# Shaping a minibinder against Clostridium flavodoxin

A phenylalanine juts from a helix of Clostridium flavodoxin, offering its ring to several side chains of a 64-residue minibinder. All structures and outcomes described here are computed predictions, untested by experiment.

Target sequence: MKTVIIYSTKHEFTKDCSIKLSQKLNGDVELFNLKENNDVKLDQYDNVIIGSPIYMGQILKEIQKFCMENLDKLKDKNIGLFLCGMSEEKKMQEFFNAFPEALLNKSIVKECFGGAFIFKKMNFFEKFIVKRITKSSDDMMKNEEENIDKFAQKFNLIEK

Starting binder: SREDIILLLVRALNDASSFEDADAILESYNEEYGITFEDLVEVRMEYSDEELDALIAEAERRAQ

This is the structural model for those sequences.
């Protein structure tokens, strides 16, 4: 079975999470960054994982467009979704706000990889946005490794 | 234009000295122009850093 991880990122955190996830998945896994190339050919993949950072219930626009434009093809795939956000408390609400209902219903794994935002890579405007959205921005060293492991364990169970 | 005013706000926020200063700047733009925090989030999600820098430079030029 062939898997693609389709992601986009403003900063490198979501890319780093995608790389770590790819190393834990069974089978042939490819990474596809929509910021760099938007011509992904889905027909060759059995499994599609889609990941994005999230701000105020919104995923990156290129991920939104990809999901909407490819819904018909995605319905035939095993779907995993992940978000790089700030709060485990609102995990399911963030997924419902961020992704089309049809894709959420099809997905078999949904995980938040935590909000370890790399503030050193943000300008002050971005830090201000994150600060107003969250209660605390400086404690962002959440253990994303554990959540990535959970995703991989769940997703690898469906590979038979 | 409204878009130019939002871009000038982004520029001013990047130069803010503290989060309290940034809050005051946003409040000022909200009272004078009706610009909201949601407008800032939309700009953050729409443009890359390079695109945003270029748009801000154009907005500053037009404001002259």

That ring, target F125, belongs to a hydrophobic patch with F124, F128 and I129, flanked by target loops carrying K10, Y55 and M56. Every mutation is in the binder, and each variant is compared with the working design, the best so far.

## The aromatic helix and its neighbouring loops

What does F19Y+E46P do, given that binder F19 rests against target F124, K127, F128 and K131, while E46 grazes target K61?

The modelled interaction gets weaker, and the binder has no reliable placement. Proline may disturb the third helix, or the added hydroxyl may suit the aromatic patch poorly.

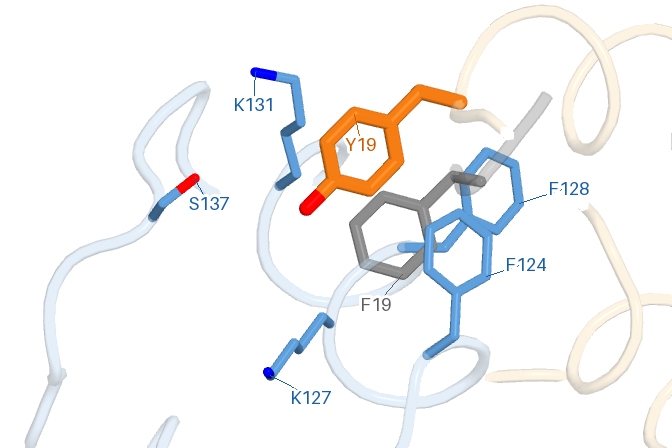
F19Y is shown near target F124, K127, F128 and K131, with the old side chain gray, the new one orange and target residues blue. Dashes in these pictures mark polar contacts in a single prediction; the text follows the consensus of the predictions, so the two can differ.

How does F37M+L52W fare, when binder F37 sits among target M56, I129, R132 and I133, and L52 just reaches target F125?

It comes out behind in the prediction. With no dependable pose, contacts cannot say whether the flexible methionine or the bulky tryptophan is responsible.

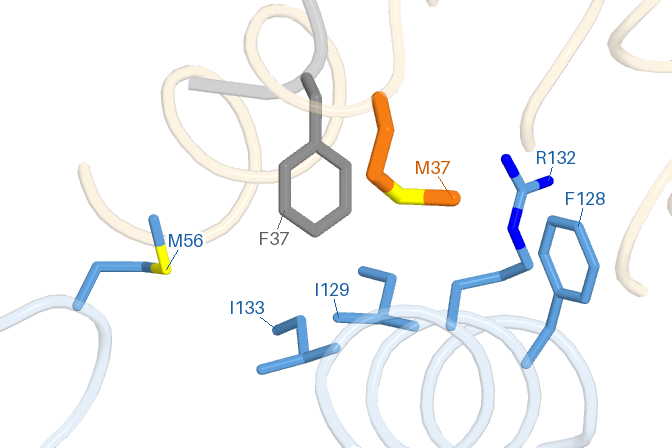
F37M is shown among target M56, I129, R132 and I133.

What about R44H+E46Q? Binder R44 lies against target K10, Y55, F125 and I129, hydrogen bonds to H11 and Y55, and forms a salt bridge with E126. Binder E46 grazes target K61.

The modelled interaction gets stronger, and this becomes the working design. H44 loses the salt bridge but keeps most of the packing and makes a backbone hydrogen bond to target K10. Q46 settles against target K61, and binder N14 gains a hydrogen bond to the target F124 backbone. Removing a positive charge beside K10 may help, though neither mutation is tested alone.

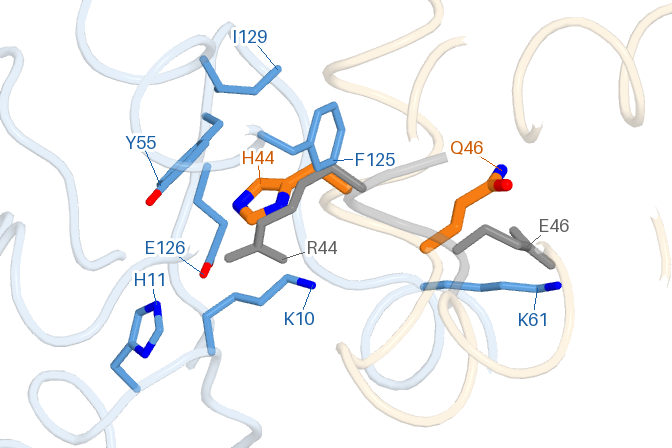
R44H+E46Q is shown with target K10, Y55, K61, F125 and E126.

## The hydrophobic face and its charged rim

What follows from V10R+S18I+V41Y? Binder V10 touches target F125, S18 skims target F124, and V41 meets target Y55, M56 and I129.

This variant falls far behind in the prediction. Y41 also reaches target I133, and binder D49 pairs with target K10, but binder N14 loses its hydrogen bonds to the target backbone. The larger side chains may shift the binder on the helix.

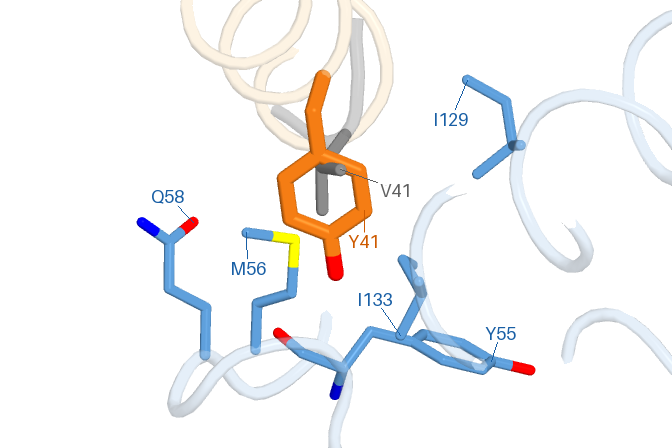
V41Y is shown beside target Y55, M56, I129 and I133.

Where does F37Y+S48P+L52I land, with binder F37 between target M56 and the helix, S48 brushing target K10, and L52 against target F125?

The modelled interaction gets much weaker, and no clear pose emerges. A buried hydroxyl or a stiffened loop could contribute.

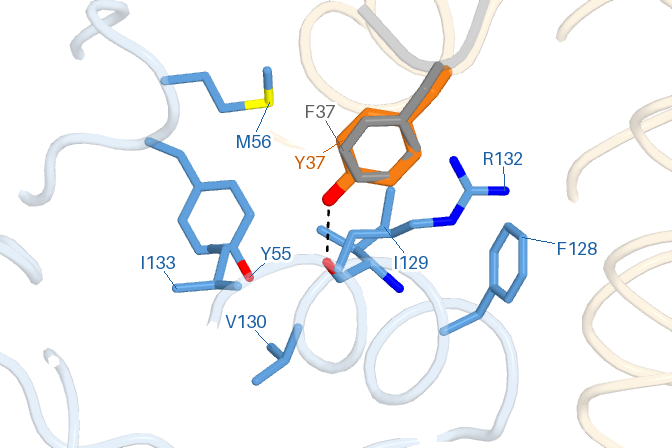
F37Y is shown with target M56, I129, R132 and I133.

What happens with L26E+Q46E+D49K? Binder L26 touches target F128, Q46 touches target K61, and D49 sits near the similarly charged target E126.

It comes out behind in the prediction. E26 and K49 form salt bridges with target R132 and E126 respectively, but E46 hardly reaches target K61, binder H44 leaves target Y55, and binder N14 loses a hydrogen bond. Exposed charge pairs may not repay those losses.

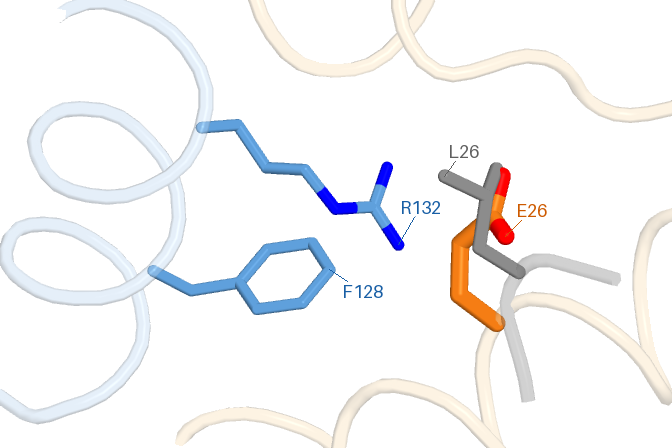
L26E is shown next to target F128 and R132.

What does V41L do alone, where binder V41 nestles against target Y55, M56 and I129?

The modelled interaction becomes much weaker, leaving the pose uncertain. Leucine is only a carbon larger, which suggests a tight space suited to valine's short, branched shape.

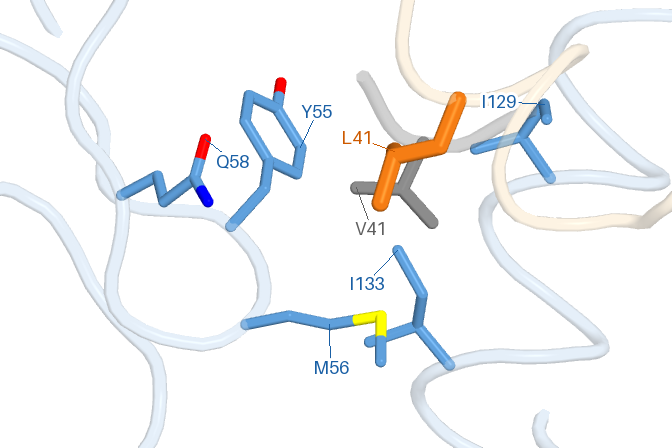
V41L is shown among target Y55, M56, Q58 and I129.

How does L13N+E42D+Y47H compare? Binder L13 lies on target F125 and F128, E42 grazes target Q58, and Y47 makes a backbone hydrogen bond to target K10.

It ends up far behind in the prediction, without a trustworthy placement. Putting polar asparagine against the aromatic rings is one plausible cost.

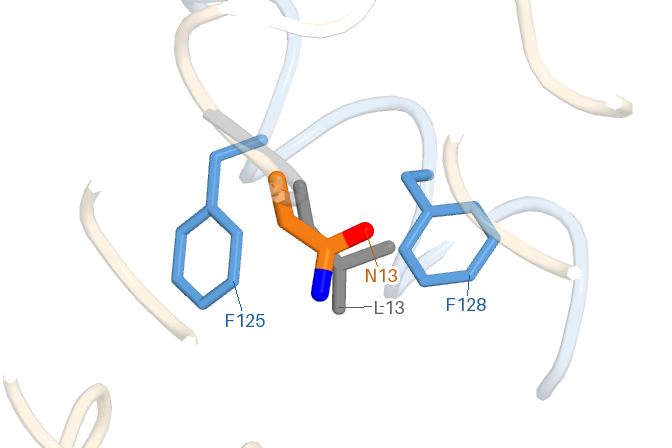
L13N is shown against target F125 and F128.

## The binder's third helix

What comes of M45R? Binder M45 lies along target I54, Y55, Q58, I59 and L60, and its backbone hydrogen bonds to that of target K61.

The modelled interaction gets weaker. R45 hydrogen bonds to target Q58, Q64 and the I59 backbone, but gives up I54, Y55 and the K61 backbone bond. This loop seems to prefer nonpolar packing to added polar contacts.

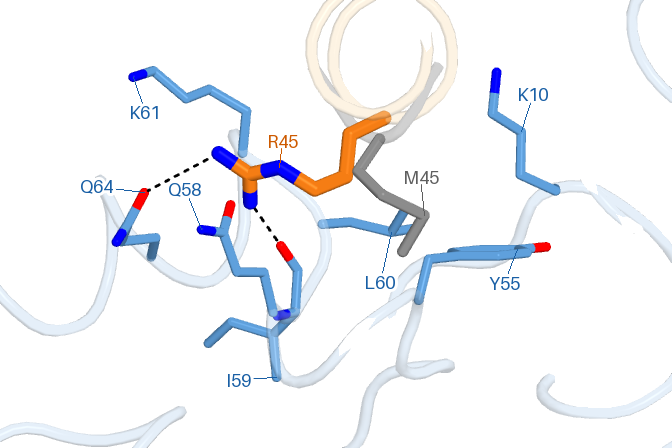
M45R is shown with target Y55, Q58, I59, K61 and Q64.

And L40W+M45H, which replaces that same methionine along with binder L40, a neighbour of target F125?

The prediction puts it far behind and settles on no pose. Tryptophan may crowd F125, and histidine may follow the loop less well than flexible methionine.

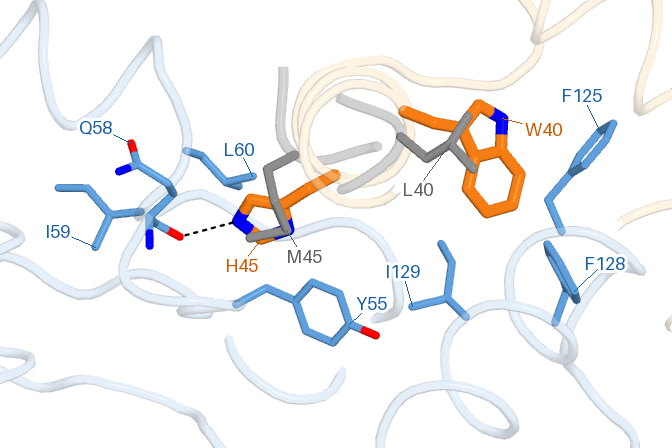
L40W+M45H is shown near target Y55, Q58, L60 and F125.

What is the effect of F37N+L40K, where binder F37 covers target M56, I129, R132 and I133, and L40 meets target F125?

A much weaker modelled interaction results, with no reliable pose. Both mutations put polar groups on a greasy face, where burying them is probably costly.

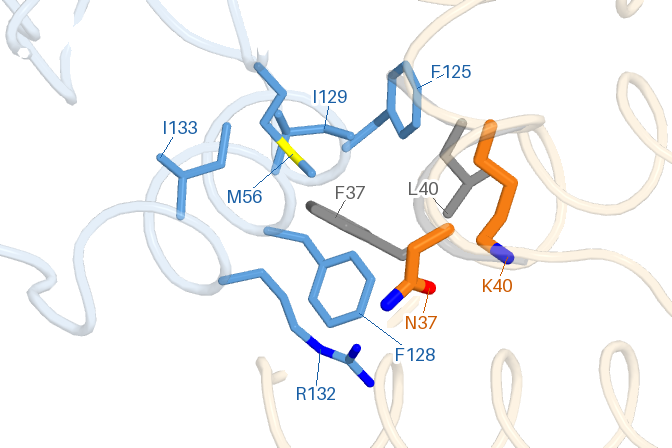
F37N+L40K is laid onto the earlier design's pose, beside target M56, F125, I129 and I133.

## Around the target's phenylalanines

How does F19R+E38Q+L52F turn out? Binder F19 contacts target F124, K127, F128, K131 and S137, E38 touches target M56, and L52 touches target F125.

It comes out far behind in the prediction, and its placement is unclear. Arginine beside the target's lysines may be repelled, though the other mutations could also matter.

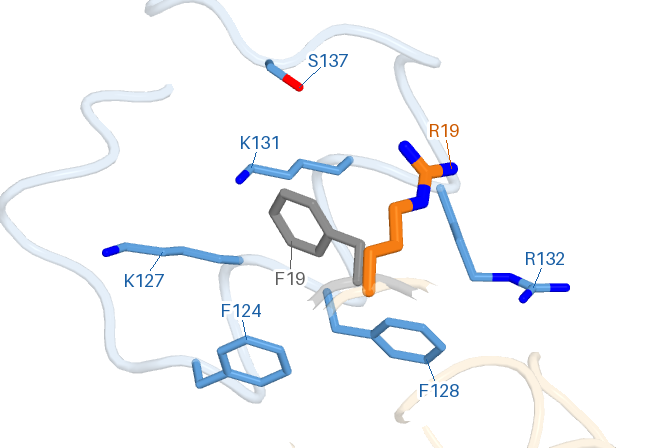
F19R is shown with target F124, K127, F128 and K131.

What does L26H change, where binder L26 leans on target F128?

The modelled interaction gets stronger, and H26 joins the working design. It keeps the F128 contact and hydrogen bonds to target R132, while binder F37 now also reaches F128. A polar ring seems well suited to this border between aromatic and charged surface.

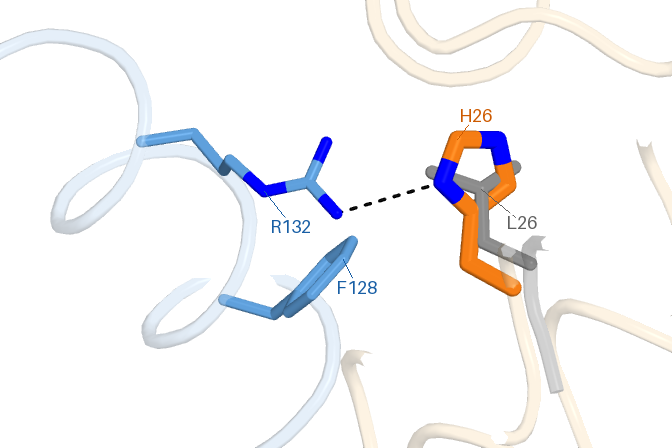
L26H is shown beside target F128 and R132.

What about V10T+L40F+L52H, at binder positions that all touch target F125?

The modelled interaction weakens greatly, and no dependable pose remains. The aliphatic cradle around F125 may tolerate added polarity or bulk poorly.

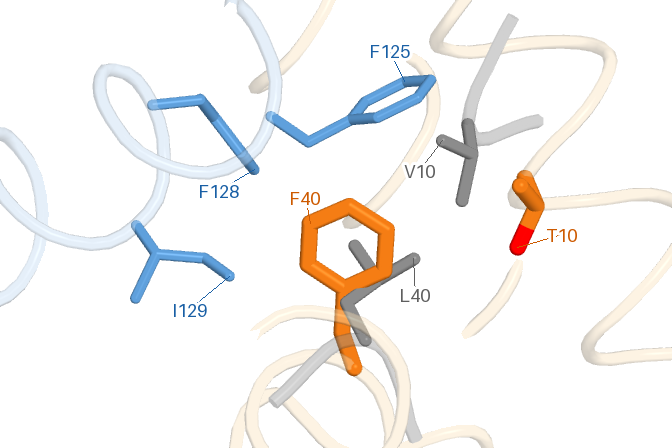
V10T+L40F is shown with target F125, F128 and I129.

Where does N14R+F37L+E42I lead? Binder N14 hydrogen bonds to the backbone of target F124 and F125, F37 touches target M56, F128, I129, R132 and I133, and E42 skims target Q58.

It comes out ahead in the prediction and becomes the working design. R14 makes only glancing contact, L37 keeps target M56, I129 and R132, and I42 rests on target Q58. Binder L40 gains target F128 and I129, and binder A22 gains target F124. Closer packing may outweigh the lost hydrogen bonds and a lost salt bridge from binder D23 to R132, but no single mutation can be credited.

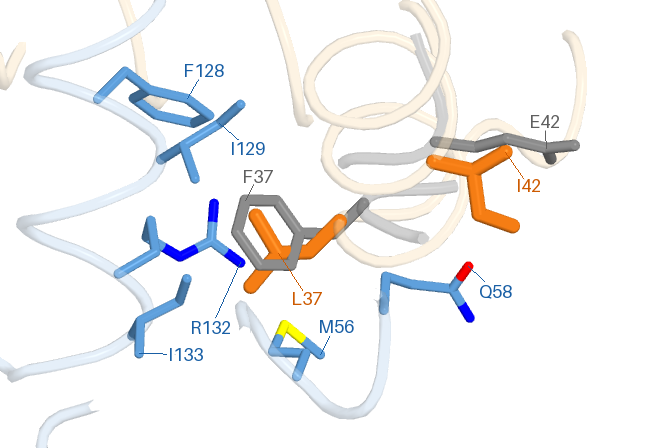
F37L+E42I is shown among target M56, Q58, I129 and R132.

## The binder's loops and outer edges

What does S18L+H26E+S48D do? Binder S18 and S48 brush target F124 and K10 respectively, while H26 touches target F128 and hydrogen bonds to R132.

The variant drops far behind in the prediction, with an uncertain pose. Losing the histidine is a reasonable suspect, since it helps when introduced alone.

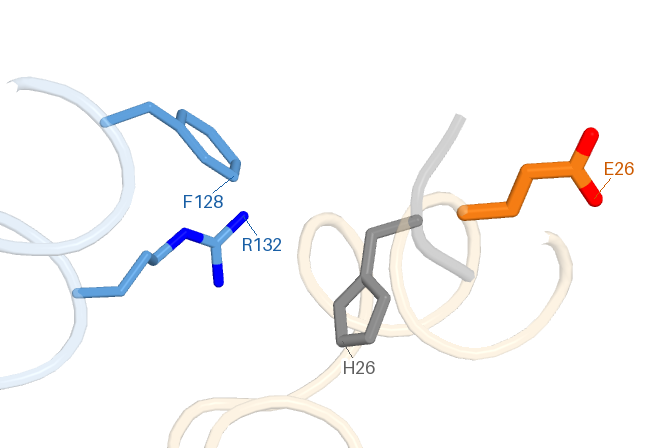
H26E is shown next to target F128 and R132.

How does S1N+S48D+E50D fare, when binder S48 grazes target K10, and S1 and E50 have no lasting contact with the target?

The modelled interaction gets stronger, and these mutations are kept. D48 lightly touches target K10 and K35, while N1 and D50 remain without steady contacts. Attraction to the lysines is possible, but the contacts explain little.

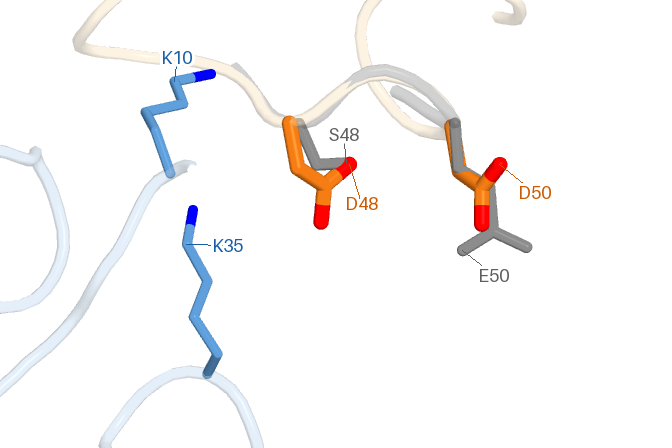
S48D+E50D is shown with target K10 and K35.

## The whole interface

The best design carries S1N+N14R+L26H+F37L+E42I+R44H+E46Q+S48D+E50D. It comes out far ahead of the start in the prediction, with a confidently modelled interface.

Final binder: NREDIILLLVRALRDASSFEDADAIHESYNEEYGITLEDLVIVHMQYDDDELDALIAEAERRAQ

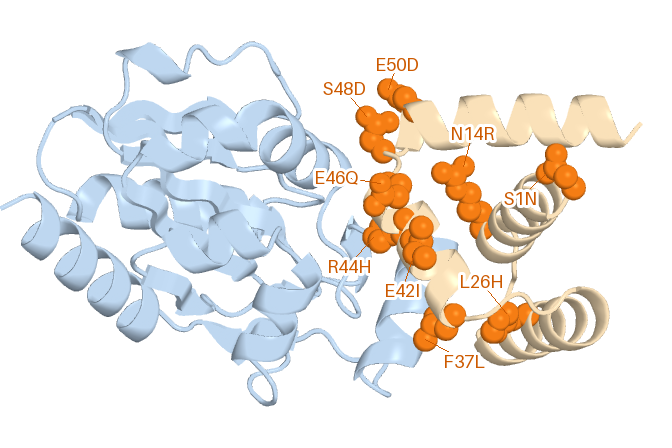
The final complex is shown with the target pale blue, the binder pale orange and side chains that differ from the start as orange spheres.

The predictions favor a close-fitting hydrophobic face. Binder V10, L13 and L40 cradle target F125, binder F19 covers target F124 and F128, and binder L37 spans target M56 and I129. Along the target's Y55 loop, single mutations support compact valine at binder position 41 and flexible, nonpolar methionine at 45.

At the rim, they favor histidine at binder position 26, beside target F128 and R132. Binder H44, Q46, I42 and D48 also belong to favored variants, though only in combinations.

They argue against enlarging position 41 or putting arginine at 45. With less certainty, because the mutations come in groups, they also disfavor polar replacements on the hydrophobic face, large rings at 40, and prolines at 46 or 48. A new salt bridge is no guarantee of stronger predicted binding.